# A nanobody against an ASCH domain-containing protein

The target was an ASCH domain-containing protein from the Microgenomates group.

Target sequence: MSKWLLKFASYKQKDDIFNMVKSGEKTIETRPYDPRKKRNYSIVKPGDILIFYSLDSKKRIEKIATFIHIYNSVEEMVRTEPVDNIFPGIKTPENLLKVYEEVKKKWGKSYANKLEKYGIVAIGFR

Starting nanobody, numbered sequentially along its chain: QVQLVESGGGLVQAGASLRLSCAASGSFEFSDGGYMGWYRQAPGKQRELVAAIQVGFDIINYADSVKGRFTISRDRAKNMVYLQMNSLKPEDTAVYYCNFNQPWYEEDEASWGQGTQVTVSS

This is the structural model for those sequences.
């Protein structure tokens, strides 16, 4: 049984993503796949402990991993996973794709290049 | 990992100003996306966030204790990040650190600098 850190950056008092994890509305988290690292999110196993951590508020929540799925692209992932479980309130794959396109622009090349070259890891949790 | 070096600390009287600088070594450029922050640690206390920029989102966050007195900024051309500290108080006495984080990776804080001491006398 391993522990995994899932970091969030937040600048608001109410961290929408953090609150959605806490409430159980969000049950899937995603990270860029980076197979160059021996320890990366693709080796998470069901039963592992996930520590959701806010970089701003230092709040943390523990959850239990239920599945790990690796996709070659964000497009493949949003067509396969229930998008509402990734981002509560988003109802269509197309709308979730738009969110990832904006996130790629905002986090820059270090984030976007990993998604484009290697793909994305979806981590289910309870 | 980014290598970071803080500078600009010193001993000053209450009410004075200081500007801290954070340089990155190697090929790293602060203009790429990430979470850049200034932190401080006073004797006997835990390290705390002072100010942060979510690069790319242009989101800036300050600790309540420094709002209105401190300003975080960056100079893209010089690849520098700054903390302008005005109206310094004895309570601001601490070692100040800069840090850069890529939230999408698990690894602990990307790189901690050695820190720079700020001492504010009453």

Nothing was measured in a lab: every structure and effect was a computed prediction.

## 1. Position 104

Swapping W to F at position 104, in the binder's CDR3, made predicted binding much weaker. W104 had nestled among target P32, W107, S110 and Y111, whereas the mutant could not be placed reliably. The smaller ring probably underfilled this site. The starting design remained the reference.

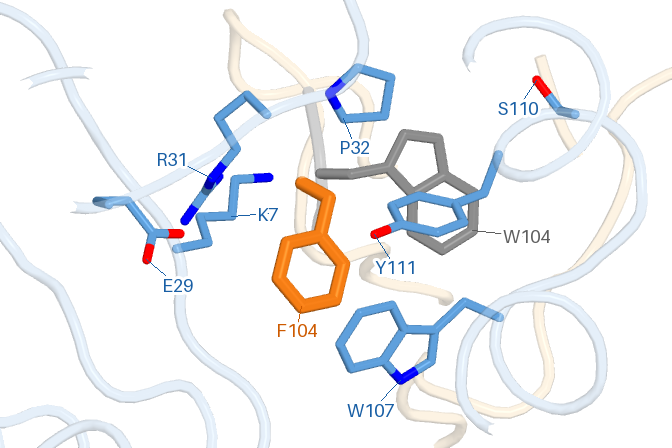
W (gray) to F (orange) at position 104, with target residues including P32, W107, S110 and Y111 in blue. In every panel, a dashed line is a polar contact in that particular model; the text counts only contacts that most of the models share.

## 2. Position 101

With N to T at position 101 in CDR3, predicted affinity rose, and this mutant became the reference. Both residues hydrogen-bonded to target K7 and touched target L55. Packing against K7 disappeared, as did binder I59's contact with target Y11, so the contacts left the gain unexplained.

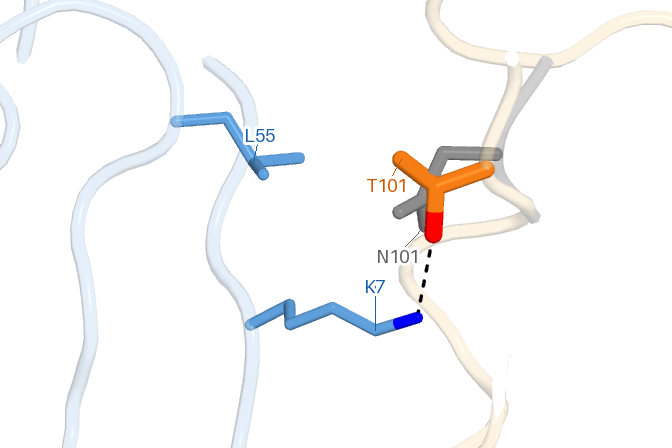
N to T at position 101, beside target K7 and L55.

## 3. Position 101

T to K at position 101 was predicted to destabilize the complex greatly. No dependable binding geometry emerged. Threonine had hydrogen-bonded to target K7, and a long, positive side chain might have crowded and repelled that lysine.

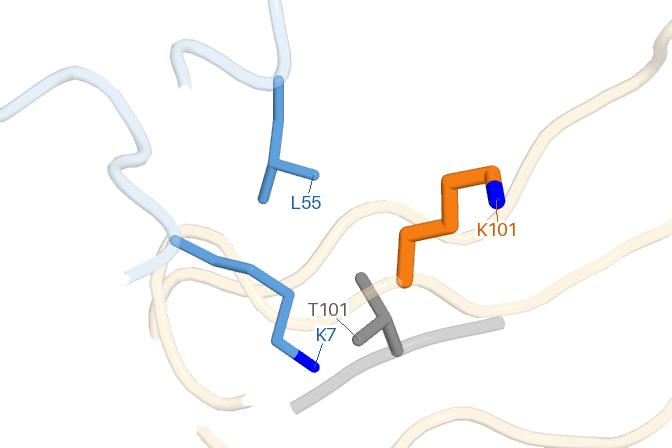
T to K at position 101, overlaid on the reference pose near target K7 and L55.

## 4. Positions 57 and 61

The CDR2 mutant with F to W at position 57 and N to W at position 61 was predicted to bind far more weakly. Binder W57 kept target K106 but traded Y11, V103 and W107 for E102 and K105. Binder W61 lost asparagine's hydrogen bond to the target D56 backbone. Either enlargement could have been responsible.

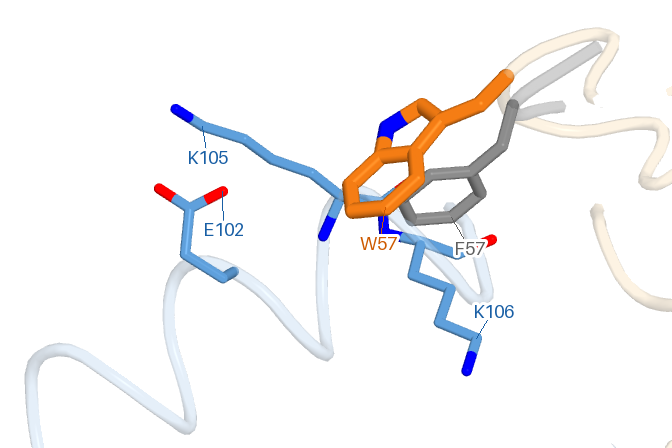
F to W at position 57, with the old binder overlaid on the new pose near target E102, K105 and K106.

## 5. Positions 55 and 105

Combining V to F at position 55 with Y to N at position 105 strengthened predicted binding, and both swaps entered the reference. In CDR2, F55 merely grazed target W107, where valine had made no lasting contact. In CDR3, N105 kept the hydrogen bond to target K114, while its backbone switched partners from target K7 to Y41. Binder F57 also gained target K12 and E102. This mutant alone could not separate the two swaps.

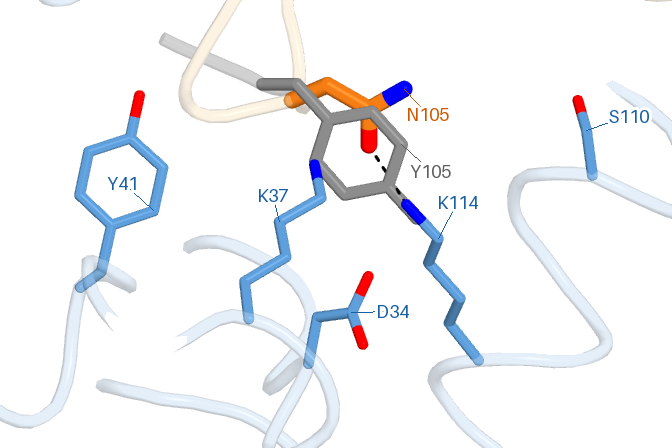
Y to N at position 105, near target D34, K37, Y41 and K114.

## 6. Position 33

Predicted affinity fell sharply with G to D at position 33 in CDR1. Glycine had formed a backbone-to-backbone hydrogen bond with target W107, and the mutant's placement was uncertain. Such a close approach may have left no room for a side chain.

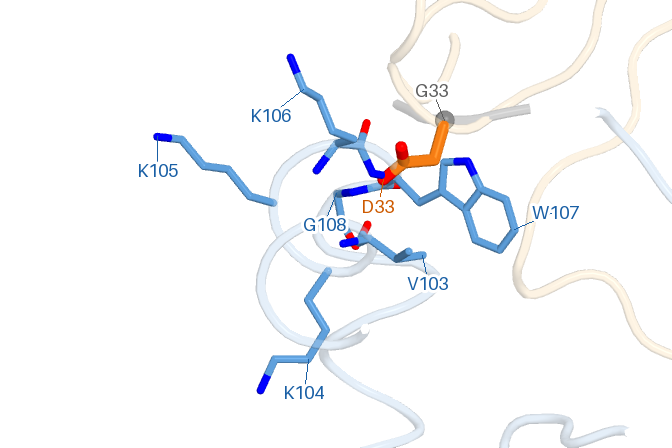
G to D at position 33, overlaid on the reference pose near target K106, W107 and G108.

## 7. Position 106

The predicted effect of E to D at position 106 in CDR3 was negative. Glutamate had made a salt bridge with target K37, touched N40 and Y41, and hydrogen-bonded to the Y41 backbone. Aspartate retained only the Y41 packing. Since charge was unchanged, reach seemed to matter.

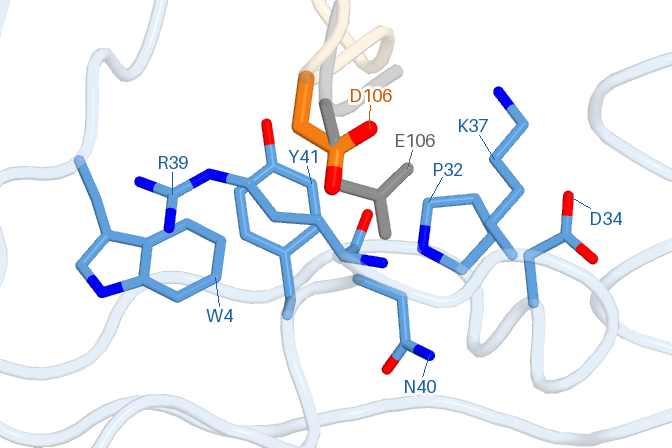
E to D at position 106, near target K37, N40 and Y41.

## 8. Position 104

The mutant carrying W to Q at position 104 was predicted to bind much more weakly. It found no convincing position on the target. Like phenylalanine, glutamine presumably could not replace the broad indole surface against target P32, W107, S110 and Y111.

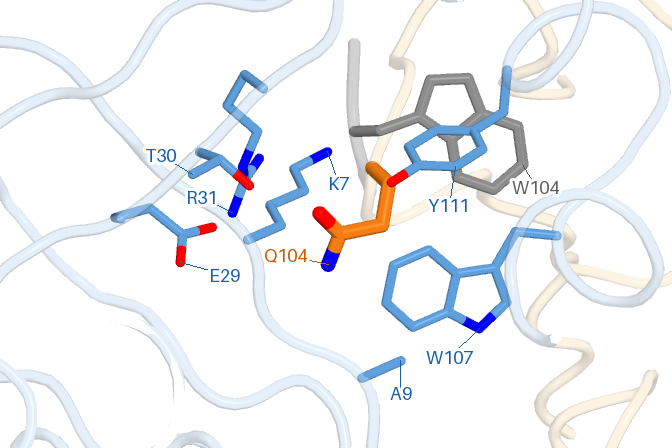
W to Q at position 104, near target R31, W107 and Y111.

## 9. Positions 101 and 109

Together, T to L at position 101 and E to S at position 109 lowered predicted affinity steeply. Binder L101 lost the hydrogen bond to target K7 and the packing against target L55, and binder D108 lost its salt bridge to K7. In CDR3, E109 had only brushed target K37. Disruption around K7 was a plausible cause, although neither swap was tested alone.

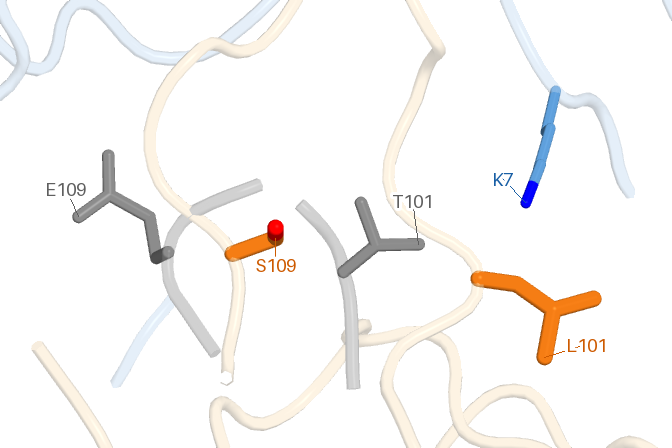
T to L at position 101 and E to S at position 109, with the old binder overlaid on the new pose near target K7.

## 10. Position 57

Predicted binding was weaker after F to N at position 57. The ring had spanned target Y11, K12, E102, V103, K106 and W107, but asparagine reached only K106. A small amide appeared ill suited to this patch of aromatic rings and aliphatic carbons.

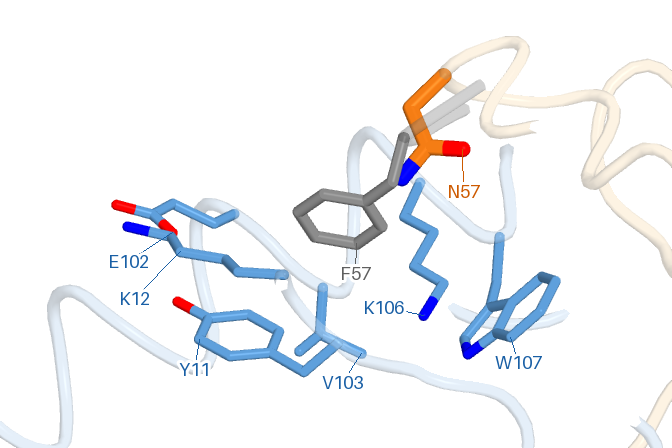
F to N at position 57, near target Y11, V103, K106 and W107.

## 11. Position 105

Reverting N to Y at position 105 was predicted to destabilize the complex. Tyrosine contacted target D34, K37 and K7 but lacked asparagine's hydrogen bonds to target Y41 and K114. Because binder F55 stayed, this mutant isolated a preference for asparagine, perhaps because the smaller residue let CDR3 sit better.

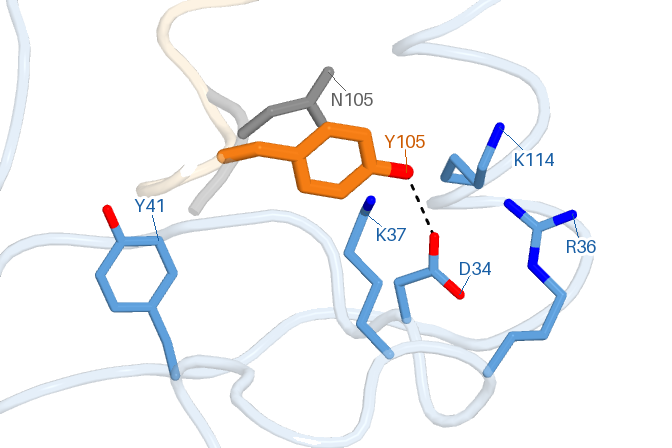
N to Y at position 105, near target D34, K37, Y41 and K114.

## 12. Positions 32 and 35

Two CDR1 swaps, D to M at position 32 and Y to V at position 35, had a strongly negative predicted effect. Position 32 touched the target only lightly either way. Binder Y35 had packed against and hydrogen-bonded to target L55 and D56, whereas valine met target W107 instead. Binder G33 also lost its backbone bond. Either swap might have unsettled the loop.

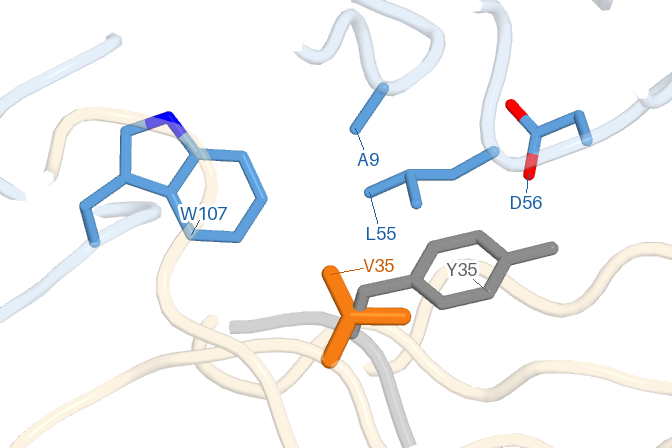
Y to V at position 35, near target A9, L55, D56 and W107.

## 13. Position 32

On its own, D to H at position 32 made predicted binding far weaker. Both residues only skimmed the target around W107 and S110, which explained little. Binder framework residues R47 and L49 lost their contacts with target K58 and D56, suggesting a wider shift.

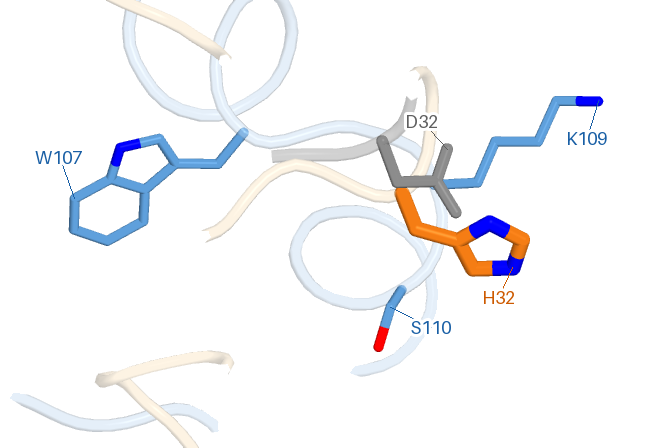
D to H at position 32, near target W107, K109 and S110.

## 14. Position 32

With D to S at position 32, predicted affinity fell. Serine gained a backbone hydrogen bond to target K109 and packed against S110, but binder G33 lost its bond to target W107, and binder F57 lost target Y11. The new contacts apparently did not repay those losses.

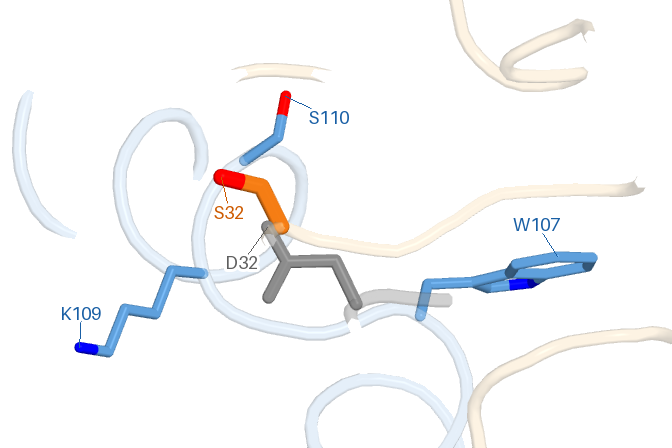
D to S at position 32, near target W107, K109 and S110.

## 15. Positions 57 and 61

Pairing F to W at position 57 with N to L at position 61 was predicted to destabilize the complex severely. Binder W57 kept most of the ring's partners, losing target K12 and E102. Binder L61 rested against target K14 and D56 without asparagine's hydrogen bonds to them. Leaving those charges beside a nonpolar group could have been costly, but the swaps were not separated.

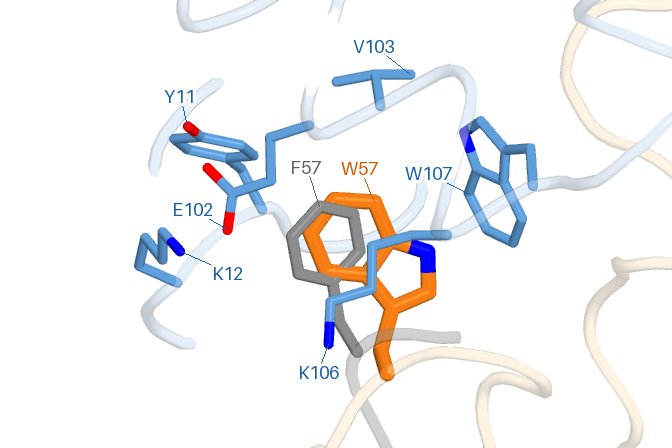
F to W at position 57, near target Y11, V103, K106 and W107.

## 16. Positions 35 and 105

The mutant with Y to M at position 35 and N to K at position 105 was predicted to bind far more weakly. Its placement was too uncertain to assign contacts. Methionine lacked tyrosine's hydroxyl for target D56, and lysine might have repelled target K114; either could have contributed.

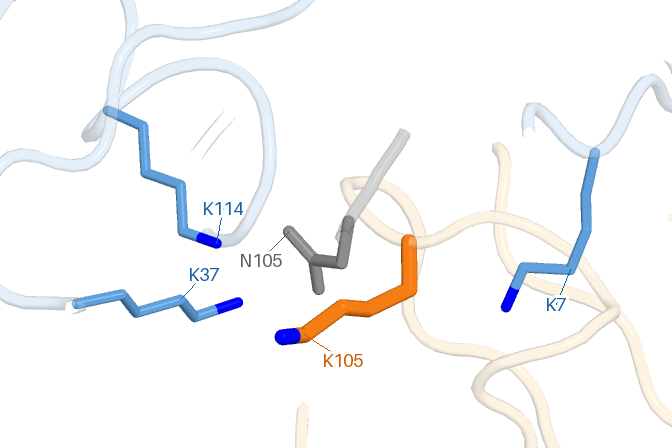
N to K at position 105, overlaid on the reference pose near target K7, K37 and K114.

## 17. Positions 105 and 106

N to R at position 105 with E to D at position 106 greatly reduced predicted affinity. Arginine lost asparagine's hydrogen bonds and brought positive charge close to target K37 and K114, while aspartate again missed the K37 salt bridge. The drop exceeded that for aspartate alone, suggesting an added cost from repulsion.

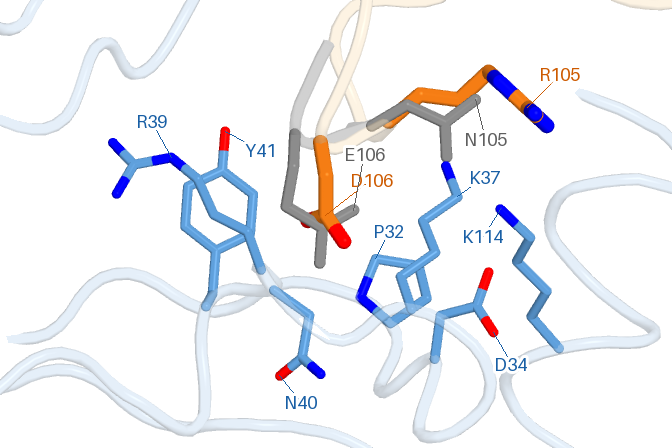
N to R at position 105 and E to D at position 106, near target K37, N40, Y41 and K114.

## What the predictions favored

The best design was mutant 5, predicted to bind much more tightly than the start. It carried V to F at position 55, N to T at position 101 and Y to N at position 105.

Final sequence: QVQLVESGGGLVQAGASLRLSCAASGSFEFSDGGYMGWYRQAPGKQRELVAAIQFGFDIINYADSVKGRFTISRDRAKNMVYLQMNSLKPEDTAVYYCNFTQPWNEEDEASWGQGTQVTVSS

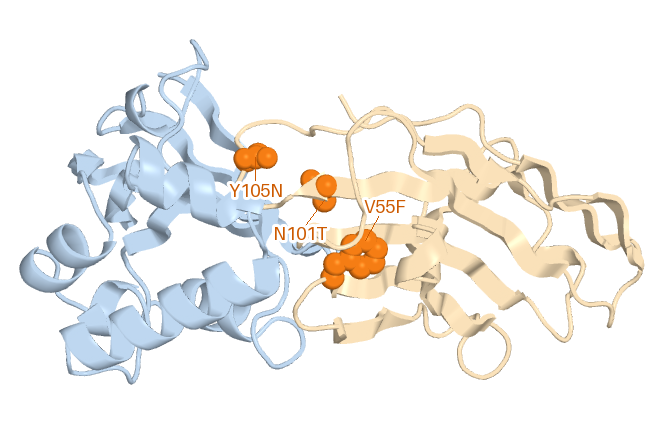
The final complex, with the target pale blue, the binder pale orange and the changed side chains as orange spheres.

In the binder's CDR3, the predictions favored tryptophan at 104 against the target's aromatic site, small polar threonine at 101 beside target K7, neutral asparagine at 105, and glutamate at 106, long enough to reach target K37. Elsewhere they favored phenylalanine at 57, glycine at 33 and, despite its faint contacts, aspartate at 32. Binder Y35 and N61 supplied hydrogen bonds around target D56, though they were changed only in paired swaps; the value of binder F55 was also unresolved.

The predictions disfavored positive side chains near target K7, K37 and K114, smaller residues at binder positions 57, 104 and 106, and mutants that traded hydrogen-bonding groups for nonpolar ones.